# Nanobody recognition of a YokE-like PH domain

## The starting interface

The target was a YokE-like PH domain-containing protein from *Loigolactobacillus bifermentans*, and the binder was a nanobody of 123 residues. All structures and outcomes described here are predictions from modelling, and none has been checked by experiment.

Target sequence: MLEPVSHGSIWDEVIEMNTYLEIIENQQAQFCYTNLYFTADSLQLTYTAGKQSTRRDTLDLTQIKQGIQDEFLGATRISFHYGDREYVFFSQGNGIIEYLTDHLGDQLVKIARTENAS

Starting nanobody: QVQLQESGGGLVQAGGSLRLSCTASGRADSVKLMGWFRQAPGKEREFVATVFWPLGLTDYADSVKGRFTISRDNAKNTVYLQMNSLKPEDTAVYYCAALSTVARTGIEDYTYWGQGTQVTVSS

Modelled complex:
């Protein structure tokens, strides 16, 4: 699925989304396209790791750390740490940023470009 | 680690067009942000255009918006800069630059640079 089903301007929290995801672990980046959705207490990610294996990550929302929201080339970028991994998401006009902020809220520090100079 | 090779520079009359190419090799699969800078004699190097190729996100200097278009061929790790409606003030050495994806502890500075290709626009 390239985009969620549109129902006007409402957000698609009950519909699975597909988006670009970078996972950084041990200073190595893995680039994948993930299906994701939130439950009451977790973020569920399903993506292909390597050439043959589907992976499912269940991220306990209370264990997400160091969340940052900033701008990257006109796109909103959200990143956070979970265990030894950093997860990085980008806005694609599909509601993913609102979905993430609705569930991660106060865990995200917003950084404007000019404030990030130091 | 990553080598960048520019091509496509040359001499062109004002109003003309050129297309620059830059191919990344070596560990090129780690490069996600590529772009172009230029430096005219006696001036500081200035940003021209960039593309984040996994998502096709682009940005341009105001002085080139509407005249230059950056694009990429993901299979070949090559970016192109299509330069239209060239003006004498576009005369410069054009440098290809690249940055591997870096965690937020890093700066979005470009780490790899090509040797440059001369573009000369005559009136």
């Amino acid at each position: 699925m390239l985009e969620p089903v549109s129902h006007g301007s409402i957000w698609d929290e009950v519909i699975e989304m597909n988006t670009y995801l970078e996972i950084i672990e041990n200073q190595q980046a893995q680039f994948c396209y993930t299906n994701l959705y939130f439950t009451a207490d977790s973020l569920q990610l399903t993506y292909t790791a390597g050439k043959q294996s589907t992976r499912r990550d269940t991220l306990d929302l209370t264990q997400i750390k160091q969340g940052i929201q900033d701008e990257f080339l006109g796109a909103t970028r959200i990143s956070f740490h979970y265990g030894d991994r950093e997860y990085v998401f980008f806005s694609q006009g599909n509601g993913i940023i609102e979905y993430l902020t609705d569930h991660l809220g106060d865990q995200l520090v917003k950084i404007a470009r000019t404030e990030n100079a130091s | 680690q990553v080598q960048l090779q520019e091509s496509g520079g040359g001499l062109v009359q004002a109003g003309g067009s050129l297309r620059l190419s830059c191919t990344a090799s070596g560990r090129a699969d780690s490069v996600k942000l590529m772009g172009w800078f230029r430096q005219a004699p006696g001036k500081e190097r200035e940003f021209v255009a960039t593309v984040f190729w996994p998502l096709g996100l682009t940005d341009y200097a105001d002085s080139v918006k509407g005249r230059f278009t950056i694009s990429r061929d993901n299979a070949k790790n090559t970016v192109y800069l299509q330069m239209n409606s060239l003006k004498p003030e576009d005369t410069a050495v054009y440098y290809c630059a690249a940055l591997s994806t870096v965690a937020r502890t890093g700066i979005e500075d470009y780490t790899y640079w090509g040797q440059g290709t001369q573009v000369t626009v005559s009136s």

Residues are numbered sequentially along each chain, not by an antibody scheme. The nanobody initially sat on the target mainly through CDR2, the second of its three binding loops. Its Phe52 lay against target Phe72 and Phe90, Pro54 against Tyr20, and Leu55 against Tyr20 and Phe90. Binder Leu57 reached target Phe72, Leu73 and Ala75, while Thr50 and Asp59 flanked Leu73. From CDR1, Lys32 rested on the target's Phe31.

Each round mutated the parent sequence, meaning the best nanobody up to that point, and was judged against it.

## CDR2 and the surface around target Tyr20

Round 1 changed Pro54 to Leu, Leu55 to Asp, Asp59 to Glu and Ala103 to Arg, and was predicted to be damaging. The variant could not be placed reliably on the target, so the starting sequence remained the parent. Asp55 put a charge where leucine had met the target's Tyr20 and Phe90 rings, a plausible cost, although the other mutations may have contributed.

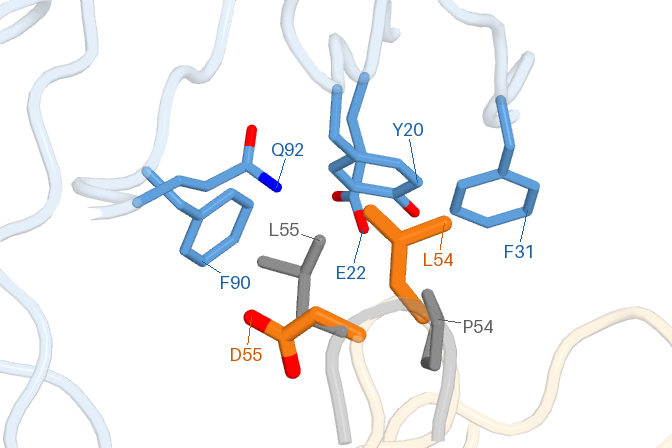
Leu55 to Asp and Pro54 to Leu near target Tyr20, Phe31 and Phe90, with old side chains gray, new ones orange and target residues blue. These views use one predicted model apiece and draw its polar contacts as dashes; the text goes by what most predictions agree on, which may be fewer bonds.

In round 2, Lys32 to Ser with Pro54 to Val was predicted to weaken binding and was set aside. Again no dependable pose emerged. Serine was probably too short to reach target Phe31 as lysine had, and losing proline may have loosened the loop beside target Tyr20.

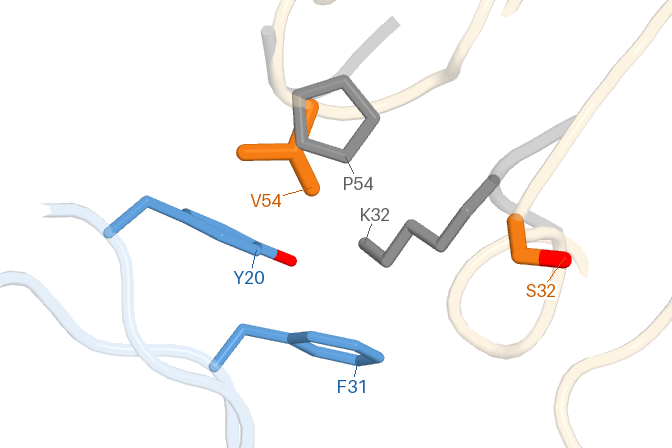
Lys32 to Ser and Pro54 to Val, with target Tyr20 and Phe31.

## The loops around target Phe72 and Leu73

Round 3 introduced Thr101 to Ser and Thr105 to Tyr in CDR3, a pair predicted to be advantageous. Position 101 gave up a glancing contact with target Glu22, while position 105, previously unengaged, now lay against target Phe72. The new meeting of aromatic rings was the likelier source of the gain, though it was not tested alone. Both mutations entered the parent sequence.

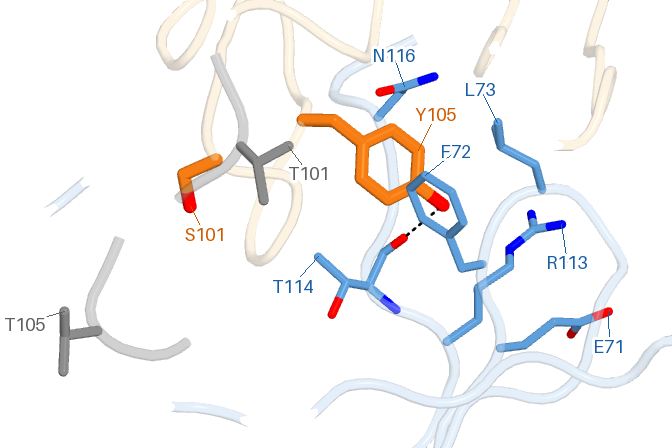
Thr105 to Tyr and Thr101 to Ser, with target Phe72, Leu73 and Arg113.

Phe52 to Leu, Ala103 to Ser, Tyr105 to Pro and Ile107 to Leu, combined in round 4, were predicted to be severely damaging and were discarded. The model found no convincing complex. Both binder Phe52 and Tyr105 had contacted target Phe72, and Phe52 had also met Phe90, so the smaller replacements probably left this aromatic surface poorly covered.

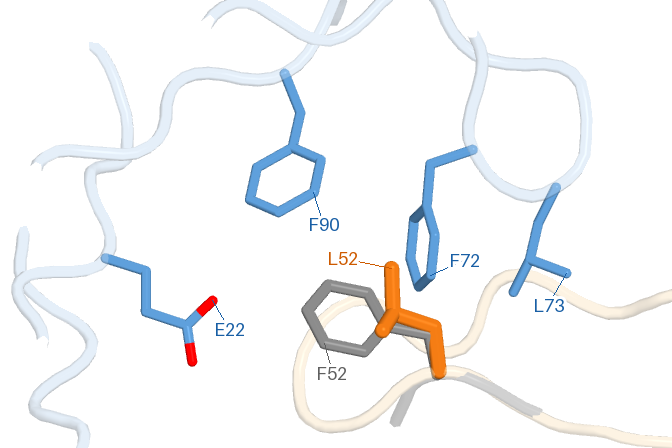
Phe52 to Leu, with target Phe72, Leu73 and Phe90.

The round 5 variant, carrying Thr50 to Leu and Ile107 to Val, was predicted to bind more weakly and was not kept. Leu50 touched target Leu73 just as threonine had, and position 107 had no lasting contact before or after. The contacts did not explain the loss.

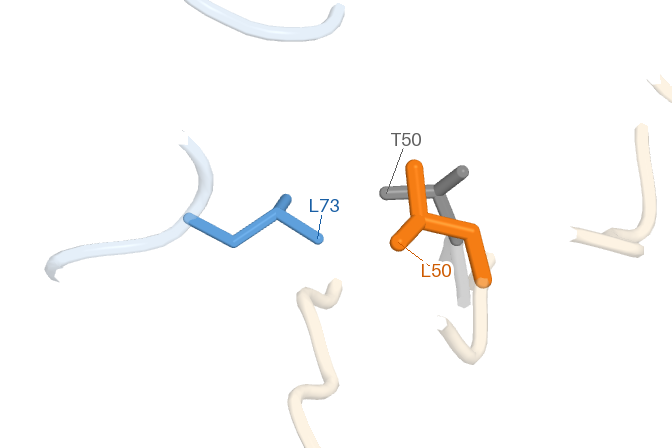
Thr50 to Leu beside target Leu73.

Round 6 paired Val31 to Ile with a return of Tyr105 to Thr, and was predicted to be damaging. Its pose was uncertain, and the parent stood. Binder Val31 had made no persistent contact, whereas Tyr105 had leaned on target Phe72. The result agreed with round 3 in suggesting that the ring helped in this pose.

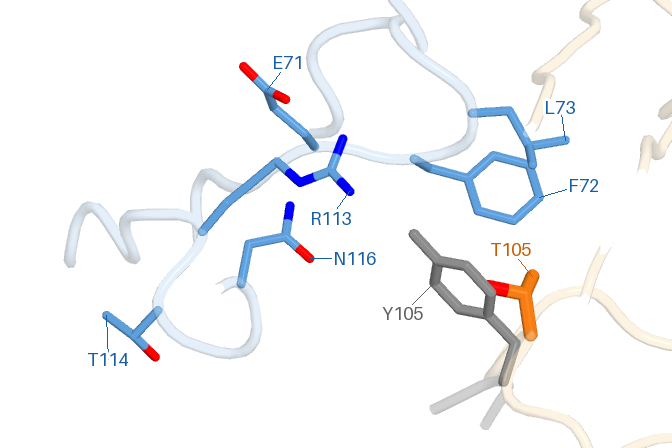
Tyr105 to Thr, with target Phe72, Leu73 and Arg113.

For round 7, the mutations were Lys32 to Met, Phe52 to Leu, Gly106 to Ala and Glu108 to Asn, and predicted binding was much weaker. No reliable pose was found, and none was retained. Of these positions only 52 was steadily engaged in the parent, Lys32 having by then left target Phe31. Suspicion therefore fell again on losing the ring that met target Phe72 and Phe90.

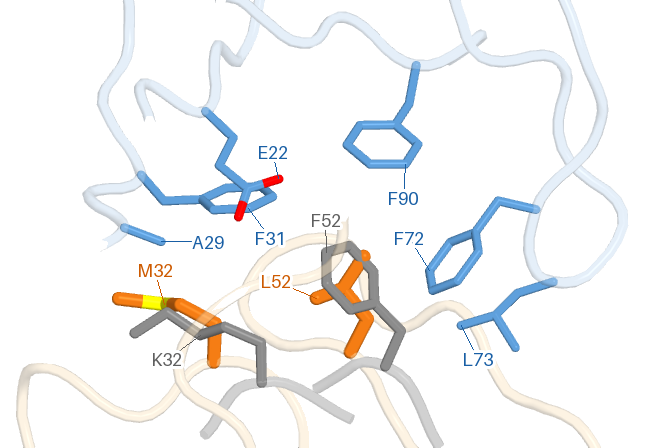
Phe52 to Leu and Lys32 to Met, with target Phe31, Phe72 and Phe90.

Round 8 brought Lys32 to Leu, Leu57 to Thr, Val102 to Glu and Ala103 to Gln, together predicted to be highly damaging. This variant also lacked a trustworthy pose and was dropped. Binder Leu57 had covered target Phe72, Leu73 and Ala75, while Val102 had touched Phe72 and formed a backbone hydrogen bond with Arg77. Polar replacements plausibly suited those nonpolar contacts poorly.

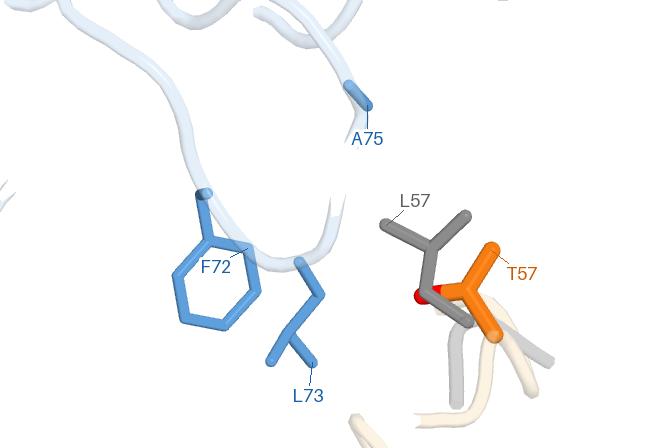
Leu57 to Thr, with target Phe72, Leu73 and Ala75.

## CDR1, CDR3 and the target's charged strands

With Lys32 to Arg, Trp53 to Ile, Val102 to Tyr and Gly106 to Tyr, the round 9 variant was predicted to bind more tightly, and it became the parent. The nanobody shifted on the target. Arg32 formed a salt bridge with target Glu22 and lay against Ala29, Tyr102 met target Ile24, and Tyr106 grazed target Arg113. Position 53 stayed unengaged.

The contacts of positions 57 and 102 with target Phe72 were lost, but in this pose the unchanged binder Arg104 paired with target Asp70. The broader reach across the strands may have outweighed the losses, though no single mutation could be credited.

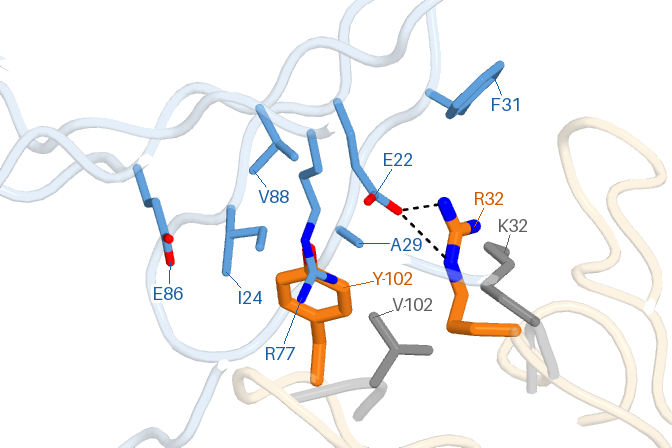
Val102 to Tyr and Lys32 to Arg, with target Glu22, Ile24, Ala29 and Arg77.

Round 10 changed Arg32 to Asn, Tyr102 to Leu, Arg104 to Asn and Tyr105 to Val, and was predicted to be severely damaging. Asn32 only brushed target Glu22 and Phe31, and Asn104 lost arginine's salt bridge to target Asp70 and hydrogen bond to Ser79. Leu102 and Val105 no longer reached target Ile24 and Phe72, respectively. Although binder Phe52 gained target Phe31 as the pose moved, shorter and uncharged side chains apparently could not span the site. The parent was kept.

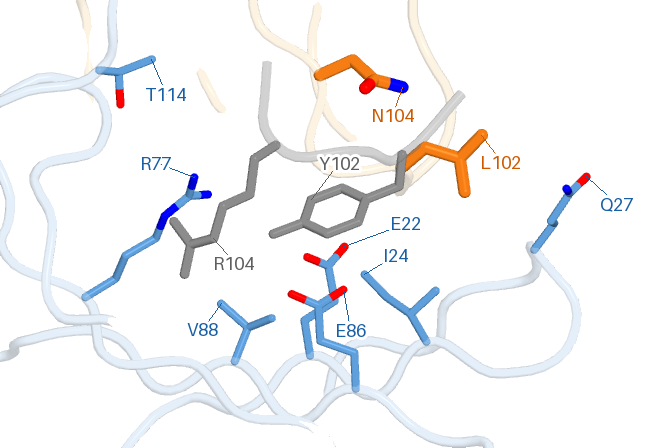
Tyr102 to Leu and Arg104 to Asn, with target Ile24, Arg77 and Glu86.

Ile107 to Val and Thr111 to Asp, in round 11, were predicted to be strongly advantageous, and both were carried forward. Neither new residue made a steady contact, and position 107 lost a faint one with target Leu73. Instead the pose shifted: binder Phe52 gained target Phe31, and Arg104 gained a backbone hydrogen bond with target Arg77. Binder Arg32 also approached Arg77 despite their like charges.

The benefit was presumably indirect, perhaps through the shape of CDR3. Val107 had also appeared in the variant predicted to bind more weakly in round 5, so it was no guarantee of improvement.

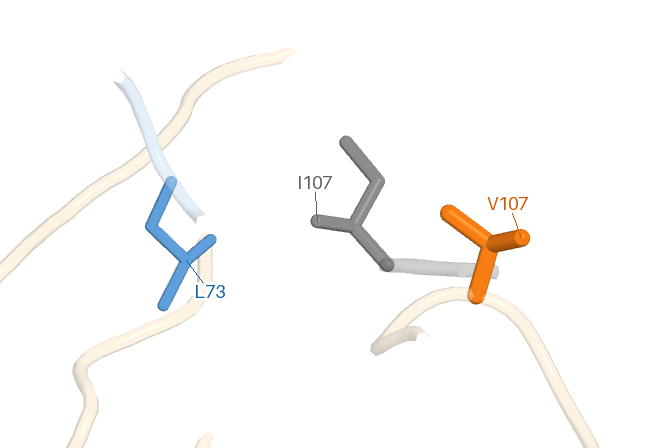
Ile107 to Val near target Leu73.

## The aromatic patch and its rim

Round 12 combined Phe52 to Val with Tyr102 to Ile, and the variant was predicted to bind far more weakly. It had no credible pose and was abandoned. In the parent, Phe52 sat among target Phe31, Phe72, Leu73 and Phe90, and Tyr102 lay on target Ile24. Both replacements were nonpolar, suggesting that size and shape mattered as well as hydrophobicity.

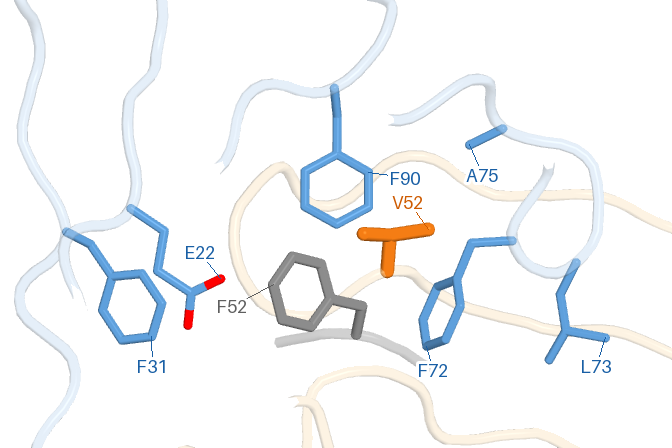
Phe52 to Val, with target Phe31, Phe72, Leu73 and Phe90.

In round 13, Leu33 to Met, Phe52 to Val, Leu55 to Trp and Asp59 to Glu were predicted to be very damaging, leaving the parent unchanged. The complex could not be modelled with confidence. Binder Leu33 and Asp59 had only skimmed target Leu73, but Leu55 had nestled among target Tyr20, Phe31, Phe90 and Gln92. Tryptophan may have crowded that site, although the accompanying loss of Phe52 prevented a separate verdict.

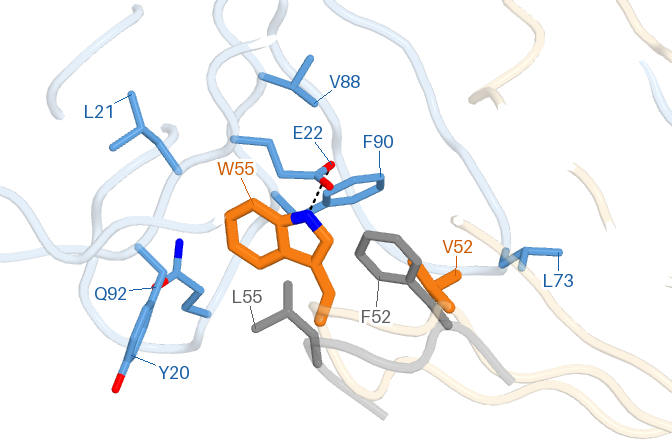
Leu55 to Trp and Phe52 to Val, with target Tyr20, Leu73, Phe90 and Gln92.

Round 14 trimmed Leu55 to Ala and Tyr106 to Phe, and was predicted to weaken binding greatly. Ala55 lost leucine's contacts with the target's aromatic patch. Tyr106 had rested on target Leu73 and hydrogen-bonded to Arg113, but phenylalanine, which lacks the hydroxyl, held neither contact. In the shifted pose binder Leu57 reached target Phe90 and Asp59 settled against Leu73, evidently without compensating. The variant was rejected.

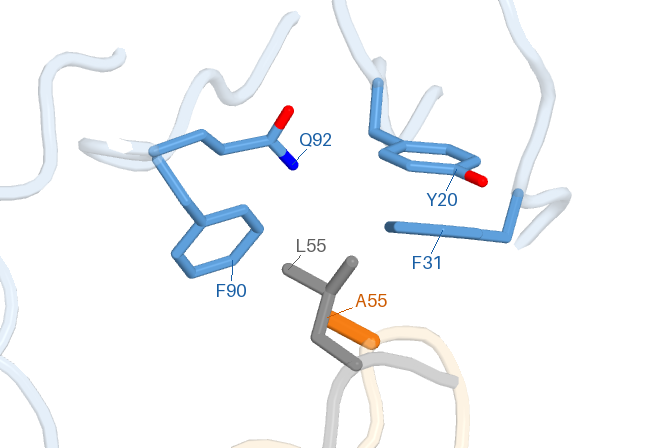
Leu55 to Ala, with target Tyr20, Phe31, Phe90 and Gln92.

Leu55 to Ser, Tyr102 to Val, Arg104 to Tyr and Tyr106 to Gln made up round 15, which was predicted to be severely damaging. No secure pose remained, and the parent was retained. All the replaced residues had contacted the target. Arg104 in particular had formed salt bridges with target Asp70 and Glu86, hydrogen-bonded to Ser79 and lain along Ile68 and Arg77. Neutral tyrosine could not supply those salt bridges, probably one of several costs.

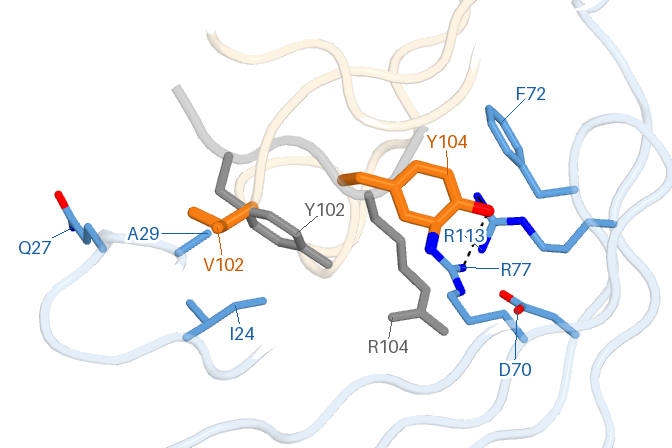
Arg104 to Tyr and Tyr102 to Val, with target Ile24, Asp70 and Arg77.

## The complete interface

The best design was the round 11 variant, which accumulated the mutations of rounds 3, 9 and 11. It had a confidently modelled interface and was predicted to bind far more tightly than the starting nanobody.

Final nanobody: QVQLQESGGGLVQAGGSLRLSCTASGRADSVRLMGWFRQAPGKEREFVATVFIPLGLTDYADSVKGRFTISRDNAKNTVYLQMNSLKPEDTAVYYCAALSSYARYYVEDYDYWGQGTQVTVSS

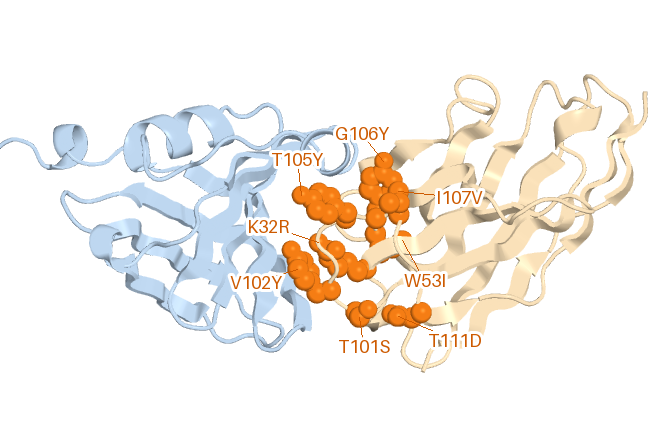
The final complex, with the target pale blue, the binder pale orange and side chains that differ from the start as orange spheres.

The predictions favored a nonpolar CDR2 centre: an aromatic ring at binder position 52 against target Phe31, Phe72, Leu73 and Phe90, and a leucine at 55 beside target Tyr20 and Phe90. Binder Pro54 and Leu57 supported it, ending up against target Phe31 and Leu73, respectively. Around this centre they favored long, positive side chains, with binder Arg32 facing target Glu22 and Arg104 facing Asp70 and Glu86. Tyrosines suited binder position 102, over target Ile24, and position 106, within hydrogen-bonding reach of target Arg113. Tyr105 appeared useful earlier but was not among the final contacts.

Because mutations always came in groups, these preferences remain inferences. The predictions argued against shrinking Phe52, making Leu55 small or polar, neutralizing the arginines, or stripping the hydroxyl from Tyr106.